The target is large ribosomal subunit protein uL22 from Pelagibacter ubique.

Target sequence: MNKKKKINRTKVDTVRSVNNNIRSSVRKLNPILKAIVGKKVDVAIRELQFSAKRITREIRKTVSSAVANAENNNQYDIDKLIVKEAYCGKKVVMKRFRPRAKGRAAPILKPYSTITIILSEAKQMESHGSKS

Starting binder, a nanobody numbered sequentially along its chain: QVKLQESGGGLVQPGESLTLSCAVSVRLSNSWWLGWYRQAPGKQREMVASIFGRTNTYYLDSVKGRFTVSRDNTKNTVKLQMNSLKPEDTAIYYCNAIRFTRPGEESYWGQGTQVTVSS

Computed backbone of the complex, before any changes:
């Protein structure tokens, strides 16, 4: 039966990468992630490179990991890769304690998020080229 | 340690051509992002061209149509063909290579090669 996990080299139309340890909130991540959806991976990486924000470096690295995964599979044409999906969600929050002025310790909730980058080979790239 | 070595710079007249070459000390694959930057005196470094995969290229608007970036993974080189050179192209040109790995990326720079276009 085809449910055995010993061979995972099935052809799929997407490649993904997940980063589970992004020290940032969903609210800060979403605008950046939405901006790269639909773009060729080299365009997305270049735009993320020009941003001064620390979190864009982590997003860029996650996109880049997905590209490396696509190359390792040999089923993908690196030249046709686009960012099909880019989304985030909350992760288990790391607790830290910081003294307050009244001498009470209070937990400090550090926002951590998971981001998922999904790449695919684009058939749509021809239409984008005609409009730019 | 990855090393990049540029060559092919020099002094030329306006309208002439140069080919810059960058030798990379390790095996390249199509997932490497390769590029050329330049920095003129008193100006910030700017991306001139990049190539990702075999055919995904980017060019600075002022060099489009005149410059061509290419890669040869079998020779571990990236080249910049510069045609119709103008005095404004005078700068130090730097090769840049980025390897994307989990969890990080590794960025490497060459020492630069001078291109001078005299008037």

All structures here, and all verdicts on whether binding rises, falls or holds, are computed rather than measured.

## Step 1: CDR2 and CDR3

Does binding rise after the binder edits Gly53Val/Arg54Asn/Tyr58Trp/Phe100Leu? No, it is predicted to fall sharply.

In the template, the best design so far, Arg54 forms salt bridges with target Asp77 and Asp79, Tyr58 rests against target Arg46, and Phe100 against target Ile45 and Ser64. Neutral asparagine cannot keep those bridges, but the variant has no reliable placement, so no single edit can be blamed.

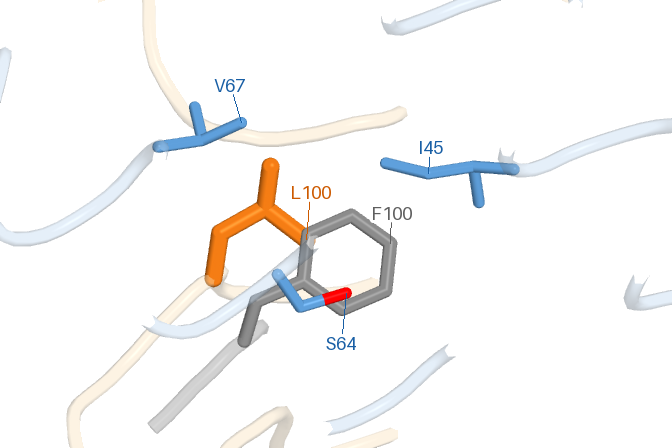
Phe100Leu beside target Ile45, Ser64 and Val67, with the old side chain gray, the new one orange and target residues blue. Dashes in these pictures mark polar contacts in a single prediction; the text goes by what most predictions agree on, which may be fewer bonds.

## Step 2: Along CDR2

Would Ser50Gly/Thr55Ser/Asn56Gly/Tyr58Lys hurt how the binder sticks? Yes, it is predicted to hurt badly.

Template Thr55 hydrogen-bonds to target Asp79, and Asn56 to target Lys40 and the Asp79 backbone. Glycine removes the Asn56 side chain, while Lys58 could bring like charges together at target Arg46. These remain guesses, since the pose is uncertain.

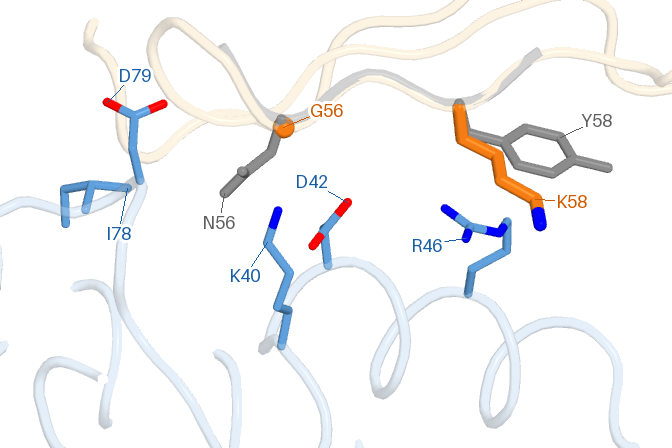
Asn56Gly/Tyr58Lys laid onto the template's pose, near target Lys40, Asp42, Arg46 and Asp79.

## Step 3: CDR1 and CDR2

True or false: would Ser29Gly/Asn30His/Arg54Tyr/Asn56Gly outperform the template? False, the two are predicted to roughly tie.

Gly29 loses the hydrogen bond to target Glu71, Gly56 loses the asparagine's bonds, and Tyr54 gives up the salt bridges while keeping a backbone bond to target Asp79. His30 may compensate by meeting target Ile78 and hydrogen-bonding to Asp79. The template stays.

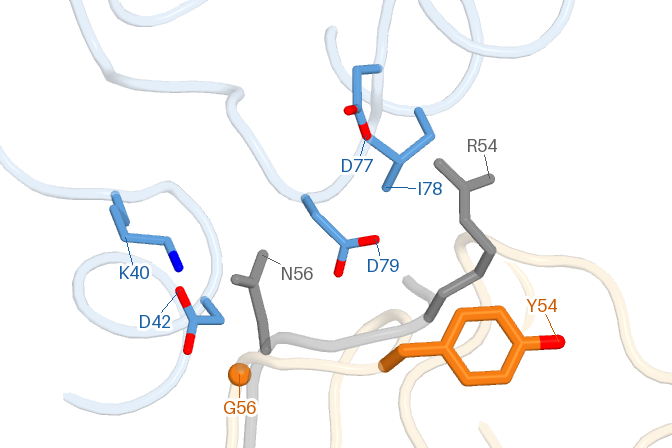
Asn56Gly/Arg54Tyr near target Lys40, Asp42, Asp77 and Asp79.

## Step 4: Position 56

Does Asn56Phe weaken or strengthen binding? It weakens predicted binding greatly.

The ring lies against target Lys40, Asp42 and Asp79 but cannot replace the asparagine's hydrogen bonds, and binder Phe52 loses contact with target Val41. Since glycine was tolerated here in step 3, greasy bulk among charged residues is a likelier problem than lost bonds alone.

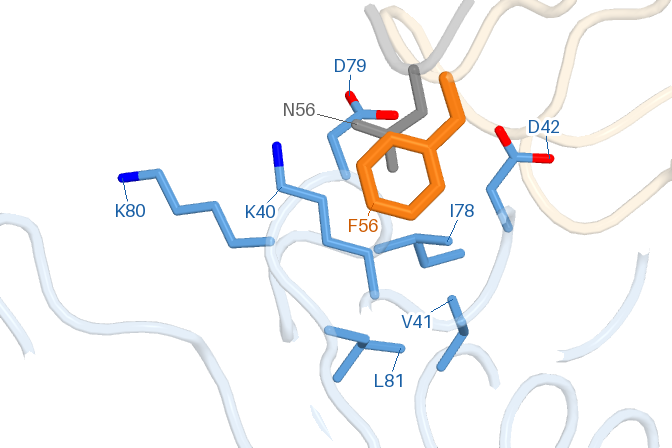
Asn56Phe among target Lys40, Val41, Asp42 and Asp79.

## Step 5: Valines and a glutamine

Does Thr55Val/Asn56Gln/Phe100Val/Arg102Val compromise binding? Yes, predicted binding is compromised.

Val55 and Gln56 lose the hydrogen bonds to target Asp79 and Lys40, though Gln56 still touches target Asp42. Val100 and Val102 both reach target Ala68, but the short Val100 no longer meets target Ile45. Either loop could account for the drop.

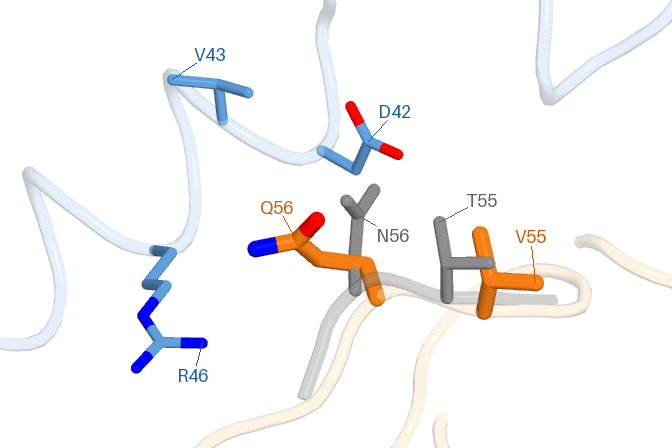
Asn56Gln/Thr55Val near target Asp42, Val43 and Arg46, with the old binder laid onto the new pose.

## Step 6: All three loops

Does binding rise after Ser29Val/Phe52Tyr/Thr55Met/Gly104Arg? No, the prediction falls steeply.

Template Phe52 nestles against target Val41, Asp42, Val67 and Ile78, a mostly hydrophobic patch that may not suit a hydroxyl. Val29 cannot copy serine's bond to target Glu71, and Arg104 could put positive charge near target Lys61. No dependable pose emerges to separate these possibilities.

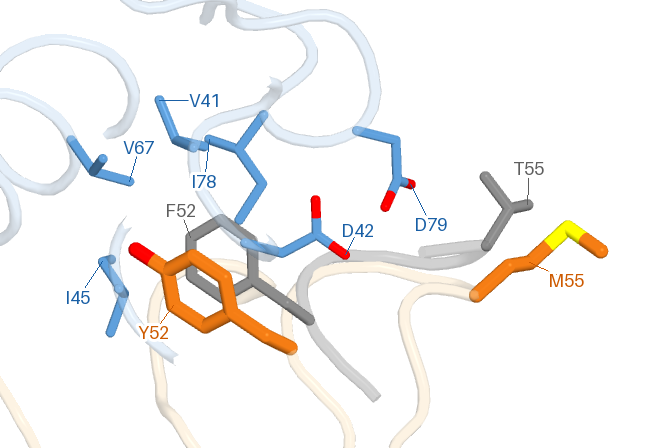
Phe52Tyr/Thr55Met near target Val41, Asp42, Val67, Ile78 and Asp79.

## Step 7: Position 52

Would Phe52Thr hurt the binder's hold? Yes, it is expected to hurt.

Threonine hydrogen-bonds to target Asp42 but leaves target Val41, Val67 and Ile78. Binder Trp33 shifts from target Arg46 to Asp42, and Ser29 loses its bond to target Glu71. The new polar contact apparently cannot repay the lost hydrophobic cover.

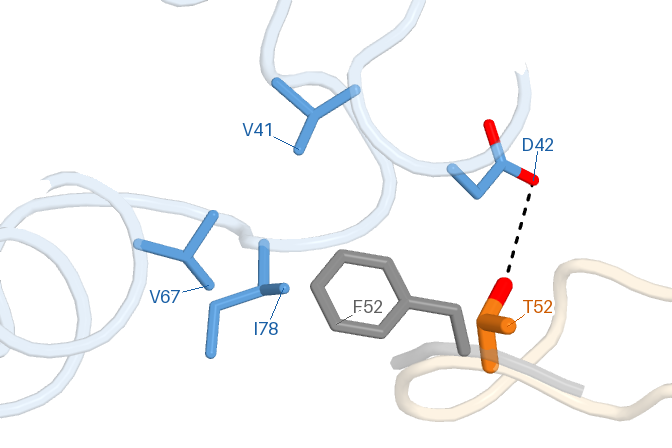
Phe52Thr facing target Val41, Asp42, Val67 and Ile78.

## Step 8: Position 103

True or false: would Pro103Ser outperform the template? True, it is predicted to do better, and it becomes the template.

Proline only grazes target Lys61, and serine makes no lasting contact. Neighboring binder Arg102, however, gains a backbone hydrogen bond to target Ser65. Removing proline's constraint may let CDR3 settle against that helix.

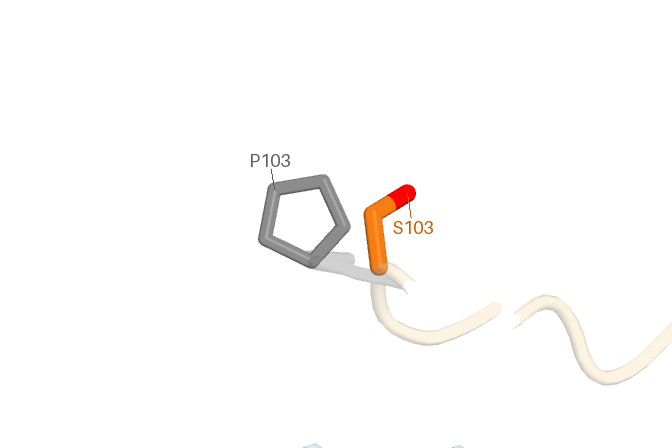
Pro103Ser, with no target residue close enough to be drawn.

## Step 9: CDR1 and CDR3

Does Ser31Ala/Trp33Leu/Ile98Leu/Arg102Pro weaken or strengthen binding? It strengthens predicted binding, and all four edits are carried forward.

Ala31 stays against target Glu71 and Ile78 but loses serine's hydrogen bond. Leu33 only brushes target Asp42 and Ile45, where tryptophan made fuller contact, and Leu98 lightly touches target Ile45 and Gln49. Pro102 keeps the backbone bond to target Ser65 and might stiffen the loop, but the contacts do not explain the gain.

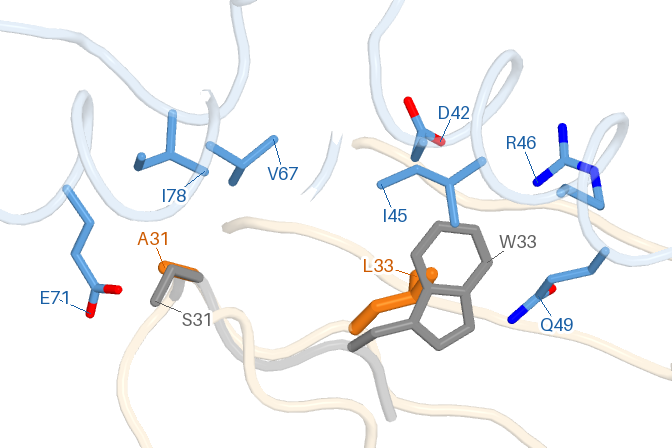
Ser31Ala/Trp33Leu near target Asp42, Ile45, Arg46, Glu71 and Ile78.

## Step 10: Position 56 again

On this template, does Asn56Phe compromise binding? Yes, severely, according to the prediction.

Hydrogen bonds to target Lys40 and the Asp79 backbone give way to ring contact with target Asp42. Binder Ala31, Met47 and Phe100 also lose their respective contacts with target Ile78, Arg46 and Ala68, suggesting that the ring unsettles the wider interface.

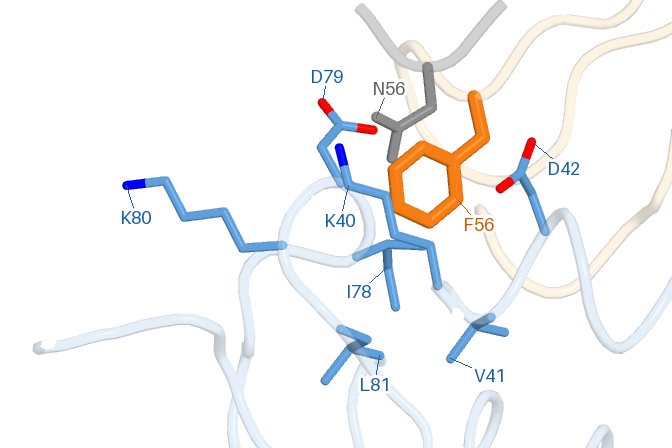
Asn56Phe near target Lys40, Asp42, Ile78 and Asp79.

## Step 11: Across the loops

Does binding rise after Ala31Lys/Phe52Leu/Leu98Ile/Glu105Asp? No, it is computed to fall far below the template's.

Leu52 keeps target Asp42 and Ile78 but misses Val41 and Val67. Lys31 touches target Glu71 without forming a salt bridge, and Ile98 barely reaches the target. Asp105 preserves glutamate's links to target Arg60 and Ser64. The smaller side chain at 52 is a plausible cause, echoing step 7, but is not isolated.

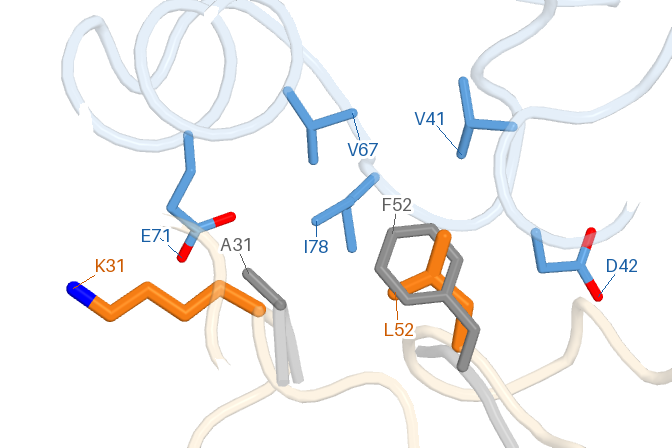
Phe52Leu/Ala31Lys near target Val41, Val67, Glu71 and Ile78.

## Step 12: Position 53

Would Gly53Ala hurt how the binder sticks? Yes, predicted binding drops.

Alanine makes firmer contact with target Ile78 and Asp79, and binder Ser50 gains a hydrogen bond to target Arg46. Yet binder Asn56 loses its bond to target Lys40, and Ala31 leaves Ile78. Even a methyl group may crowd this spot or disfavor a backbone shape that glycine allows.

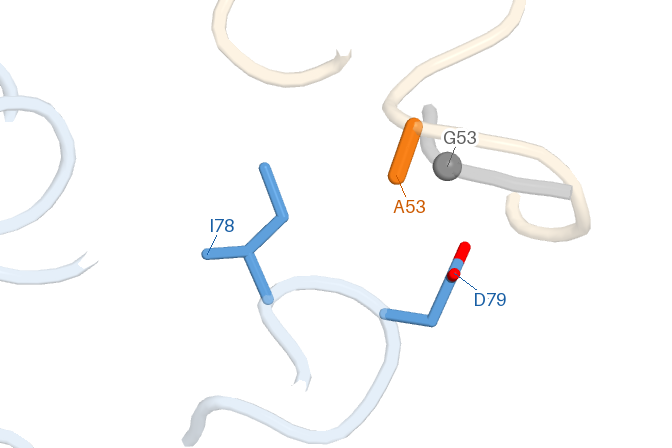
Gly53Ala beside target Ile78 and Asp79.

## Step 13: Position 55 and CDR3

True or false: would Thr55Gly/Phe100Leu/Glu105Asp/Ser107Asp outperform the template? True, it is predicted to, and it becomes the new template.

Gly55 gives up the bonds to target Asp79. Leu100 retains target Ile45, Ser64 and Val67, losing Ala68. Asp105 keeps the salt bridge to target Arg60 and the bond to Ser64 while adding contact with Lys61, and Asp107 skims target Gln49.

Elsewhere, binder Tyr37 and Ser50 gain hydrogen bonds to target Gln49 and Arg46, and Leu33 meets Arg46, while the CDR1 contacts at 29 and 31 loosen. The binder may be seated better overall, though no edit earns individual credit. Phe100Leu and Glu105Asp both appeared in losing sets, so a set's result need not describe each member.

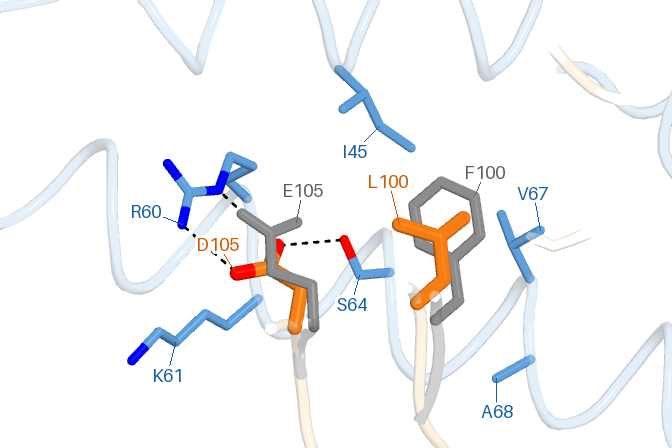
Phe100Leu/Glu105Asp along target Ile45, Arg60, Lys61, Ser64 and Val67.

## Step 14: Larger side chains

Does Asn30Leu/Ala31Val/Phe52Tyr/Leu98Arg weaken or strengthen binding? It weakens it markedly in the prediction, with no trustworthy pose.

Template residues 30 and 31 only graze target Glu71 and Ile78. Leu98 lies against target Arg60, which could repel an arginine, and Tyr52 again brings a hydroxyl toward the hydrophobic patch. Neither explanation is tested alone.

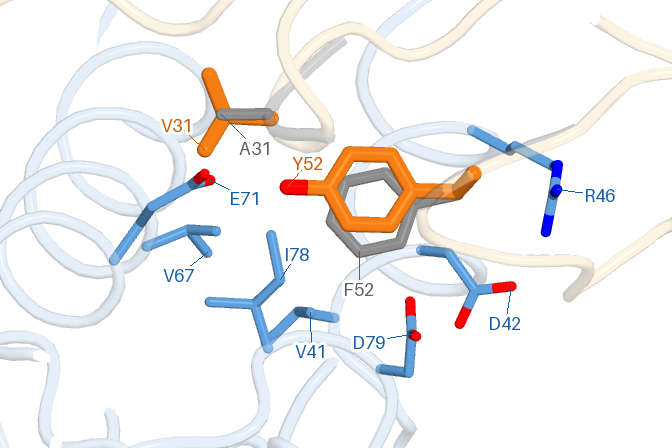
Phe52Tyr/Ala31Val laid onto the template's pose, near target Val41, Val67, Glu71 and Ile78.

## Step 15: CDR2 and position 105

Does Ser50Val/Asn56Ile/Thr57Trp/Asp105Gly compromise binding? Yes, a large loss is predicted.

The edits remove the side chains that bond to target Arg46 (from Ser50), the Asp79 backbone (from Asn56), and Arg60 and Ser64 (from Asp105). Trp57 adds bulk where threonine just touches Arg46. The combined polar losses may be too much, but the pose is too uncertain to tell.

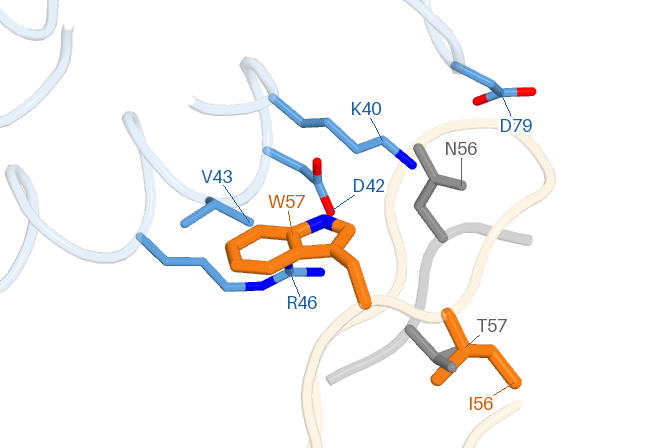
Asn56Ile/Thr57Trp laid onto the template's pose, near target Lys40, Asp42, Arg46 and Asp79.

## Step 16: Position 105

Does binding rise after Asp105Val? No, it is predicted to fall sharply.

Valine touches target Arg60 but loses the salt bridge and the hydrogen bond to target Ser64. Binder Thr101 and Gly104 form backbone bonds to Ser64, while Leu98 moves from Arg60 to target Gln49. These adjustments apparently cannot replace the carboxylate.

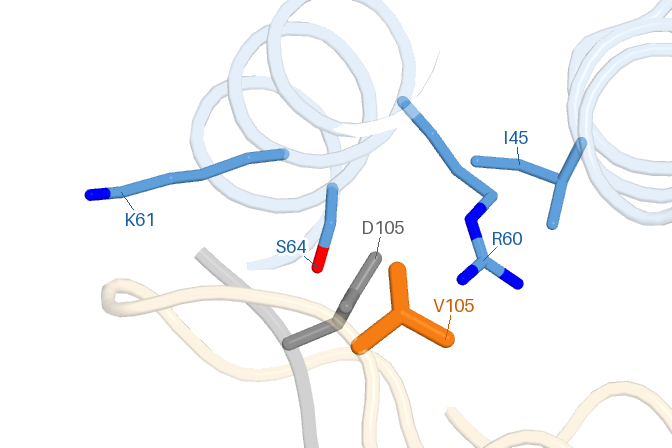
Asp105Val near target Ile45, Arg60, Lys61 and Ser64.

## What the predictions favor

The best design comes from step 13 and carries Ser31Ala/Trp33Leu/Thr55Gly/Ile98Leu/Phe100Leu/Arg102Pro/Pro103Ser/Glu105Asp/Ser107Asp. Its interface is confidently modelled, and it is predicted to bind far better than the start.

Its sequence: QVKLQESGGGLVQPGESLTLSCAVSVRLSNAWLLGWYRQAPGKQREMVASIFGRGNTYYLDSVKGRFTVSRDNTKNTVKLQMNSLKPEDTAIYYCNALRLTPSGDEDYWGQGTQVTVSS

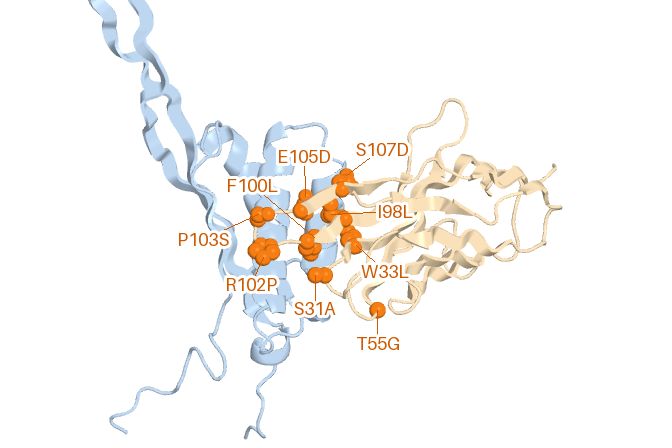
The final complex, with the target pale blue, the binder pale orange and side chains that differ from the start as orange spheres.

The predictions favor phenylalanine at binder position 52, covering target Val41, Val67 and Ile78, and an acidic residue at 105, facing target Arg60 and Ser64. They favor glycine at 53, asparagine at 56 beside target Asp42 and Asp79, and serine over proline at 103.

Supporting contacts, less directly tested, come from hydrophobic Leu100 against target Ile45 and Val67, the backbone of 102 at target Ser65, and Arg54 at target Asp77. Binder Leu33, Met47, Ser50 and Tyr58 surround target Arg46, while Tyr37 and Asn96 hydrogen-bond to target Gln49.

The predictions argue against a small polar residue at 52, added bulk at 53, an aromatic ring at 56, and trading the acid at 105 for a hydrophobic side chain.